# Editing a nanobody against a cyanobacterial DUF2007 protein

The starting design is a 125-residue nanobody that meets its target, a DUF2007 domain-containing protein from Cyanophyceae, with CDR2, CDR3 and part of its framework. All structures and outcomes here are computed predictions, and none comes from an assay.

Target sequence: MTDADDVKRKIDVHEGLKNYVIRELQDNGIECEETDWYDRNGDILIVNIEDVPQARKIVQKLKQKFSK

Starting nanobody: QVQLVESGGGSVQAGGSLRLSCAASGKTSSIYVVGWFRQAPGKEREGVAALEWSDGNPYYADSVKGRFTVSLDNAKNTVYLQMNSLKPEDTALYYCAALTKTYYYFYRESAYDYWGQGTQVTVSA

Predicted complex (target, then binder):
């Protein structure tokens, strides 16, 4: 790893959950960057690599909350 | 250093289709992402689509949702942009660009360090 640019990662979020995920990340002090882009797995947010495990848990928690 | 050459631009009526090509040469092993951008007269250049060089995984800007497809022919070092259901607002100069320093800034024009000269797409009503 060479610098700060190498320590970020994308995470995918369902378009209907994006604003909820962003709010929850902010409430947990997780920096994220919103994009206007998507891939086959959903809308794309960018987070720091050290935050990926927590961010994925937040996404999964919200997916379960709203999928039922 | 990487060289990129776009082709396939032209004029088409609304509802039509075009396929753009971006042939890469030079140090292509250094490429992380190839992106497509467009600039209409009087507007800022905007991202359209991108793909990861290693596996062809595509990304799209919301503005072209469901209408454009990006793909890679690895044997030819060529990226394609298939544009369907074209609208007059798609009229623009289309550029391909290569991102050789990192892959997660694919959505940022300023991160792309090699650029083609552009190919014109004109969509008439």
């Amino acid at each position: 790893m060479t610098d700060a640019d190498d320590v970020k990662r994308k995470i995918d979020v369902h378009e209907g959950l994006k604003n909820y995920v962003i709010r929850e990340l902010q409430d947990n002090g997780i920096e994220c960057e919103e994009t206007d882009w998507y891939d086959r797995n959903g809308d794309i947010l960018i987070v720091n690599i050290e935050d990926v495990p927590q961010a994925r848990k937040i996404v999964q928690k919200l997916k379960q909350k709203f999928s039922k | 250093q990487v060289q990129l050459v776009e082709s396939g631009g032209g004029s088409v009526q609304a509802g039509g289709s075009l396929r753009l090509s971006c042939a890469a040469s030079g140090k292509t092993s250094s490429i992380y992402v190839v992106g497509w951008f467009r600039q209409a007269p009087g507007k800022e250049r905007e991202g359209v689509a991108a793909l990861e060089w290693s596996d062809g995984n595509p990304y799209y800007a919301d503005s072209v949702k469901g209408r454009f497809t990006v793909s890679l022919d690895n044997a030819k070092n060529t990226v394609y942009l298939q544009m369907n259901s074209l609208k007059p607002e798609d009229t623009a100069l289309y550029y391909c660009a290569a991102l050789t320093k990192t892959y997660y800034y694919f959505y940022r024009e300023s991160a792309y360090d090699y650029w083609g000269q552009g190919t014109q797409v004109t969509v008439s009503a």

Numbering runs sequentially along each chain, without an antibody scheme. Target residues are always labelled as such; all others belong to the nanobody.

Target W37, on a strand, is surrounded by A50 and Y59 of CDR2, A61 of the framework, and F106 and Y107 of CDR3. Framework residues Y60 and D62 make backbone hydrogen bonds with target Y38 and D36 respectively, and K65 forms a salt bridge with target E15. Further along CDR3, Y104 rests against target K8, Y105 hydrogen-bonds to target D5, and Y107 and R108 both engage target E33.

Each candidate is built on the best design so far, called the working design, and compared with it.

## R108->S

With R108->S in CDR3, the candidate is about as good a predicted binder as the starting design. Arginine forms a salt bridge with target E33, whereas serine makes no lasting contact. That bridge seems to contribute little, perhaps because water competes for the charges. The working design keeps R108.

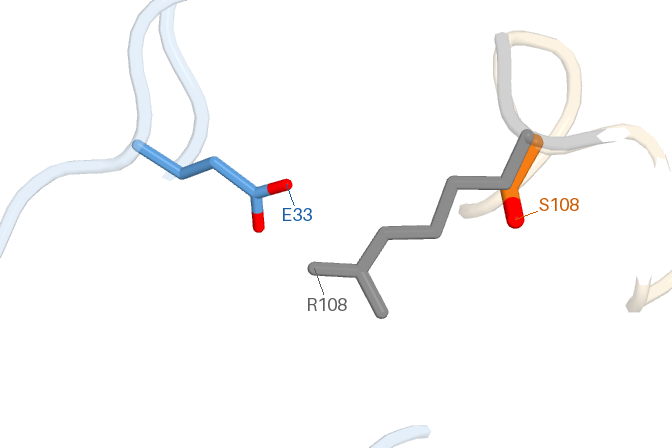
R108->S beside target E33, with the old side chain in gray, the new one in orange and target residues in blue. Here and below, any dashes link polar atoms that lie close in one sampled model; the text follows the consensus of the predictions, so the two can differ.

## Y103->K

The CDR3 edit Y103->K gives a far better predicted binder and is carried forward. Neither side chain holds a steady contact, but the neighbours shift. Y105 gains a hydrogen bond to the backbone of target V7, and F106 reaches target K10. Meanwhile, A61 leaves target W37, Y104 leaves target K8, and Y107 loses its hydrogen bond to target E33. Lysine may alter how the loop settles, or its charge may suit this acidic target.

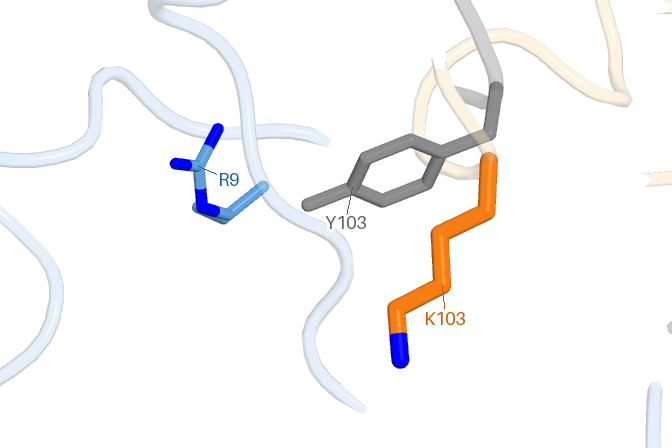
Y103->K, shown with target R9.

## L99->D and K101->R

Combining L99->D and K101->R in CDR3 makes a far poorer predicted binder. Position 99 has no steady target contact in either form, and position 101 loses only a glancing touch on target M1. The Y105 bond to target V7 and the F106 contact with target K10 disappear, although Y107 regains target E33. A disturbed loop is plausible, but neither edit can be singled out, and both are dropped.

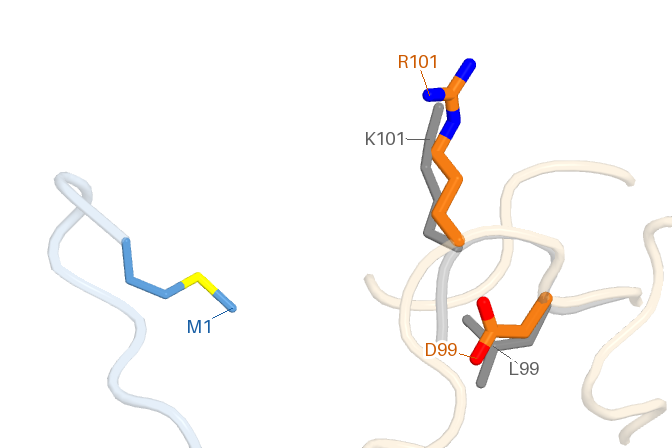
K101->R and L99->D, shown with target M1.

## E52->D

Shortening a CDR2 side chain with E52->D leaves a poorer predicted binder. The charge is unchanged, and neither residue steadily touches the target. The Y105 bond to target V7 is lost, but the contacts do not show why. E52 stays.

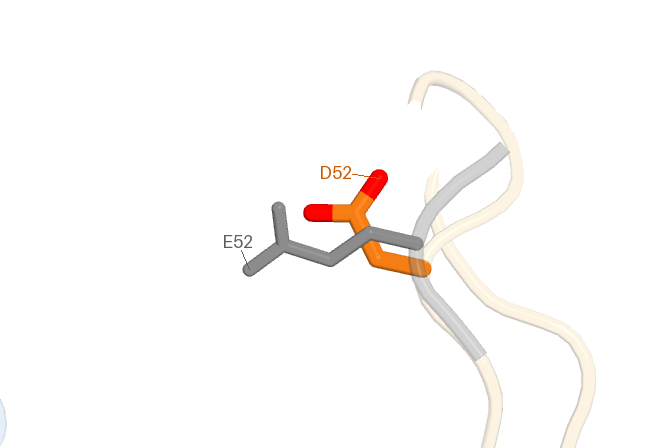
E52->D, with no target residue near enough to draw.

## Y59->E

The candidate carrying Y59->E in CDR2 is a poorer predicted binder. Tyrosine lies against target K10, W37, D39 and I44. Glutamate still touches target W37 and I44 and forms a salt bridge with target K10, as E52 now does too, but it loses target D39. The new charge pairs apparently cannot replace a broad ring on this partly hydrophobic surface, so Y59 is retained.

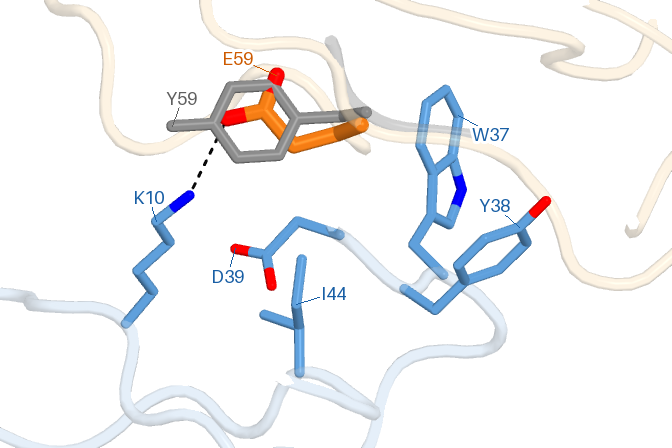
Y59->E among target K10, W37, Y38, D39 and I44.

## N57->H, Y59->S and Y105->F

A far poorer predicted binder results from N57->H and Y59->S in CDR2 together with Y105->F in CDR3. Where asparagine only grazes target R40, histidine hydrogen-bonds to target K10, D39 and R40. However, S59 keeps only target W37. Lacking a hydroxyl, F105 still rests on target D5 and K8 but loses the tyrosine's bonds to the backbone of target D5, D6 and V7. These losses probably outweigh the histidine's gains, and none of the edits is kept.

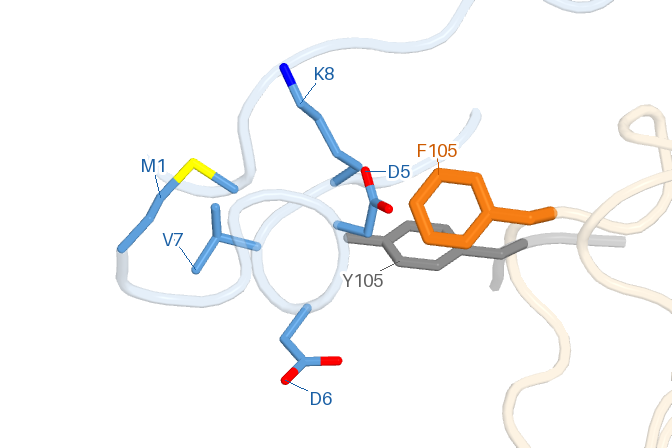
Y105->F beside target M1, D5, D6, V7 and K8.

## E109->A

On its own, E109->A in CDR3 yields a poorer predicted binder. Neither residue has a stable target contact, though the Y105 bond to target V7 again disappears. Any effect is presumably indirect, and the working design is unchanged.

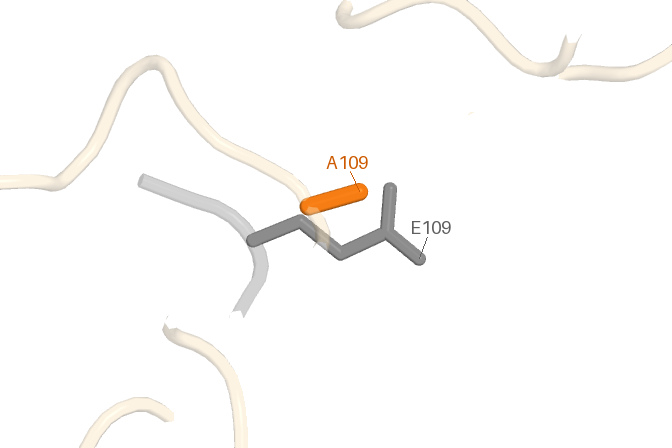
E109->A, with no target residue within drawing range.

## N57->E, Y105->F and F106->P

Together, N57->E, Y105->F and F106->P produce a poorer predicted binder. E57 gains a salt bridge with target R40, and R108 reaches target D5. But F105 touches only target D5, without backbone hydrogen bonds, and P106 merely brushes target W37 where phenylalanine covers target K10, W37 and I44. Proline offers less surface and restricts the backbone, which may contribute. The set is discarded.

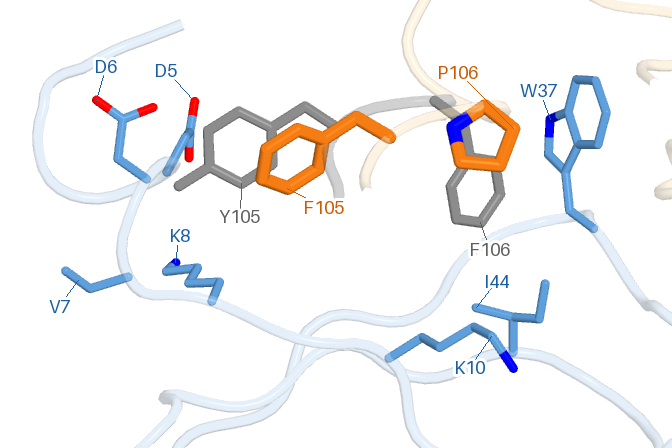
Y105->F and F106->P with target D5, D6, V7, K8, K10, W37 and I44.

## Y107->D and A111->N

The CDR3 pair Y107->D and A111->N makes this candidate a far poorer predicted binder. In the working design, Y107 sits on target W37 and I46, while A111 hardly reaches target M1. The edited nanobody cannot be placed reliably, so its contacts are unknown. A short, charged aspartate is a likely mismatch for that hydrophobic patch, though it is not tested alone. Neither edit survives.

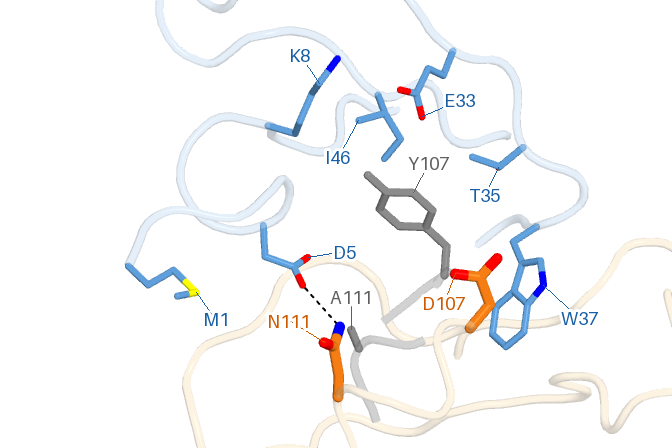
Y107->D and A111->N with target M1, D5, K8, E33, T35, W37 and I46.

## Y105->K and R108->H

Applying Y105->K and R108->H to CDR3 also gives a far poorer predicted binder. Lysine keeps none of the tyrosine's packing or hydrogen bonds along the target's N-terminal stretch, and histidine reduces the salt bridge with target E33 to a faint touch. Since serine at 108 makes little difference in the starting design, position 105 is the likelier cause. Both edits are set aside.

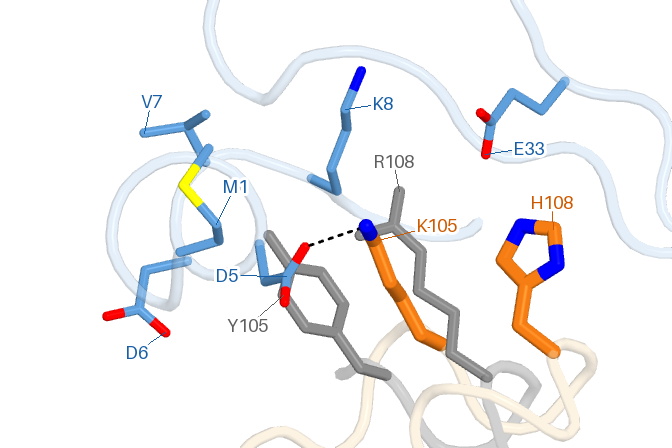
Y105->K and R108->H near target M1, D5, D6, V7, K8 and E33.

## N57->Y and T102->S

With N57->Y in CDR2 and T102->S in CDR3, the candidate is a better predicted binder and becomes the working design. Y57 goes well beyond asparagine's light touch, lying against target D39 and R40 and hydrogen-bonding to target D39 and N41. A long ring with a polar tip seems suited to this exposed turn. S102 turns threonine's marginal contact with target D6 into a hydrogen bond. Either edit, or both, could explain the gain.

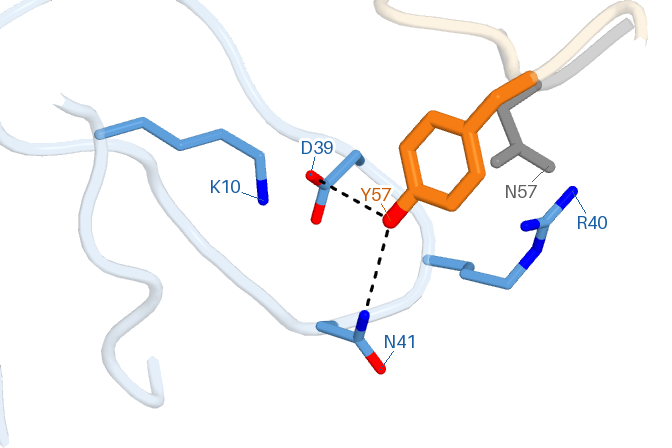
N57->Y beside target K10, D39, R40 and N41.

## Y32->N, Y104->I and E109->A

Y32->N in CDR1, with Y104->I and E109->A in CDR3, delivers a better predicted binder, and all three are carried forward. Positions 32 and 109 have no steady target contact before or after. Y104 rests on target D6 and R9, whereas I104 nestles among target A4, D5, K8, R9 and I46. The backbones of I104 and K103 now hydrogen-bond to target D5, while S102 loses its bond to target D6 and Y105 withdraws from target D6 and K8.

A compact, branched side chain may fit better between the target's helix and strands. That makes I104 the likeliest contributor, especially as E109->A alone is unfavorable in the earlier background, but no candidate isolates it.

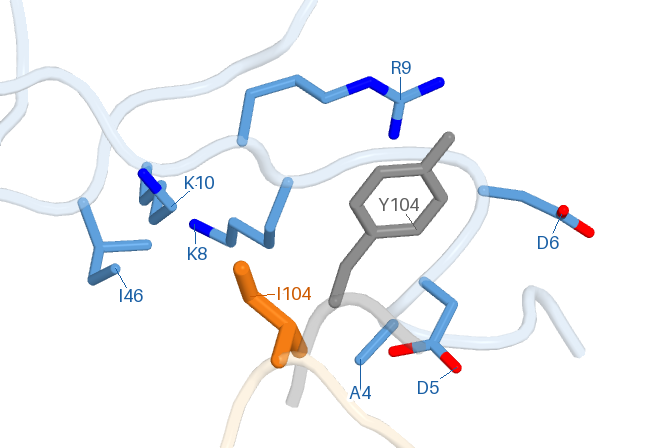
Y104->I among target A4, D5, D6, K8, R9, K10 and I46.

## S102->K and Y107->F

Introducing S102->K and Y107->F into CDR3 leaves a far poorer predicted binder. Position 102 gives up only a slight touch on target D5. Y107, which now hydrogen-bonds to target E33 and contacts target E33, T35, W37 and I46, becomes a phenylalanine that keeps only target W37. F106 also loses target I44. The hydroxyl may help seat the ring, although the lysine could share the blame. Neither edit is adopted.

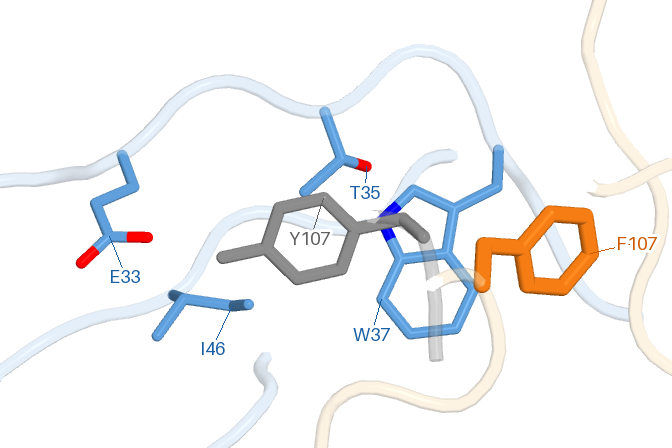
Y107->F beside target E33, T35, W37 and I46.

## S54->D and K103->Y

Pairing S54->D in CDR2 with the reversion K103->Y gives a poorer predicted binder. Position 54 stays without steady contacts, and position 103 keeps its backbone bond to target D5, so the contacts offer no explanation. Both edits make the nanobody more negative, which may be unfavorable against an acidic target. S54 and K103 remain.

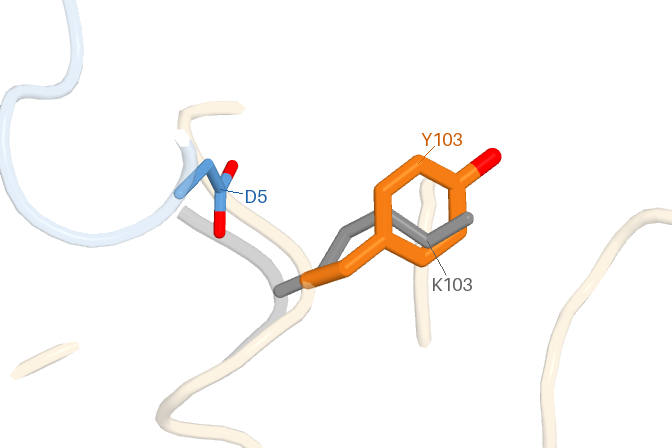
K103->Y next to target D5.

## Y105->W, F106->L and Y107->T

Rewriting CDR3 with Y105->W, F106->L and Y107->T results in a far poorer predicted binder. Where Y105 touches only target A4, tryptophan contacts target D5, K8 and I46 and hydrogen-bonds to target D5. However, L106 and T107 each retain only target W37, and the K103 bond to target D5 goes. The smaller side chains probably leave the central patch poorly covered. The working design stands.

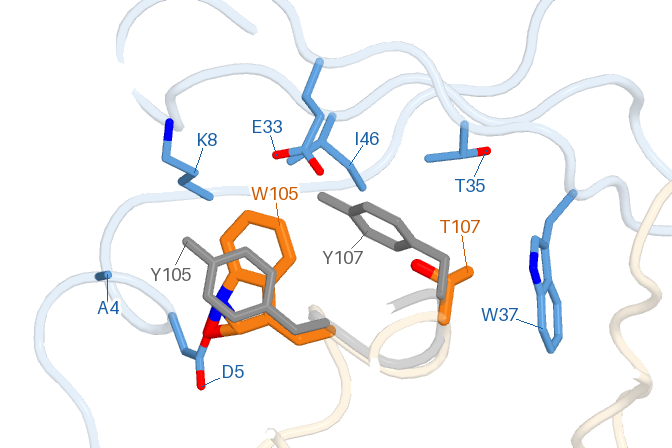
Y107->T and Y105->W with target A4, D5, K8, E33, T35, W37 and I46.

## Y107->R

The single edit Y107->R makes a far poorer predicted binder. The tyrosine spans target E33, T35, W37 and I46, and with arginine there is no dependable placement of the nanobody. Arginine could in principle pair with target E33, but it probably cannot replace the ring's fit against the hydrophobic residues. Y107 is kept.

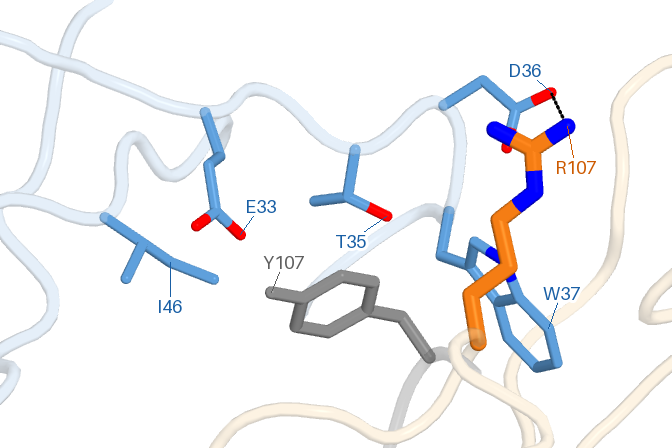
Y107->R beside target E33, T35, D36, W37 and I46.

## The resulting design and what this target wants

The best design overall carries Y32->N, N57->Y, T102->S, Y103->K, Y104->I and E109->A. It is a far better predicted binder than the starting design, and its interface is modelled with confidence.

Final nanobody: QVQLVESGGGSVQAGGSLRLSCAASGKTSSINVVGWFRQAPGKEREGVAALEWSDGYPYYADSVKGRFTVSLDNAKNTVYLQMNSLKPEDTALYYCAALTKSKIYFYRASAYDYWGQGTQVTVSA

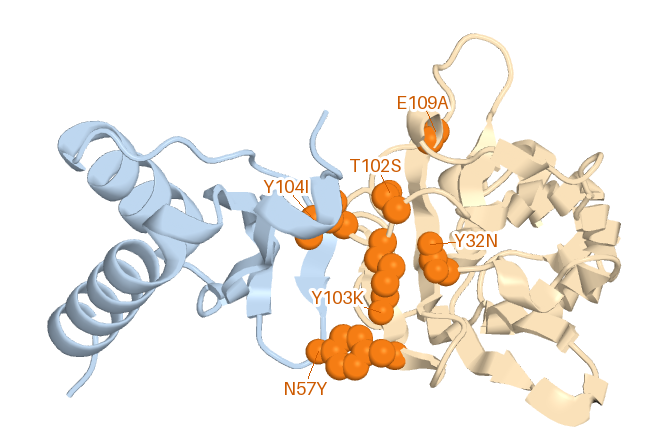
The final complex, with the target in pale blue, the nanobody in pale orange and side chains that differ from the start as orange spheres.

The predictions favor aromatic cover over target W37, I44 and I46, supplied by Y59, F106 and Y107. The case is strongest for tyrosine at 107, whose ring and hydroxyl suit a site that is both hydrophobic and polar: every candidate replacing it is a far poorer predicted binder. The framework contacts with target D36, Y38 and E15 persist, though no edit tests them.

Around that core, lysine is favored over tyrosine at 103, despite having no steady side-chain contact. Tyrosine at 57, facing target D39 to N41, and isoleucine at 104, beside the target's N-terminal helix, are supported only in combination with other edits. Y105 is best left in place, although its replacements never come alone, while position 108 tolerates serine in the starting design.

The predictions argue against trading the central rings for small or charged residues, even when a salt bridge appears. They also discourage treating positions without target contacts, such as 52, as free to change.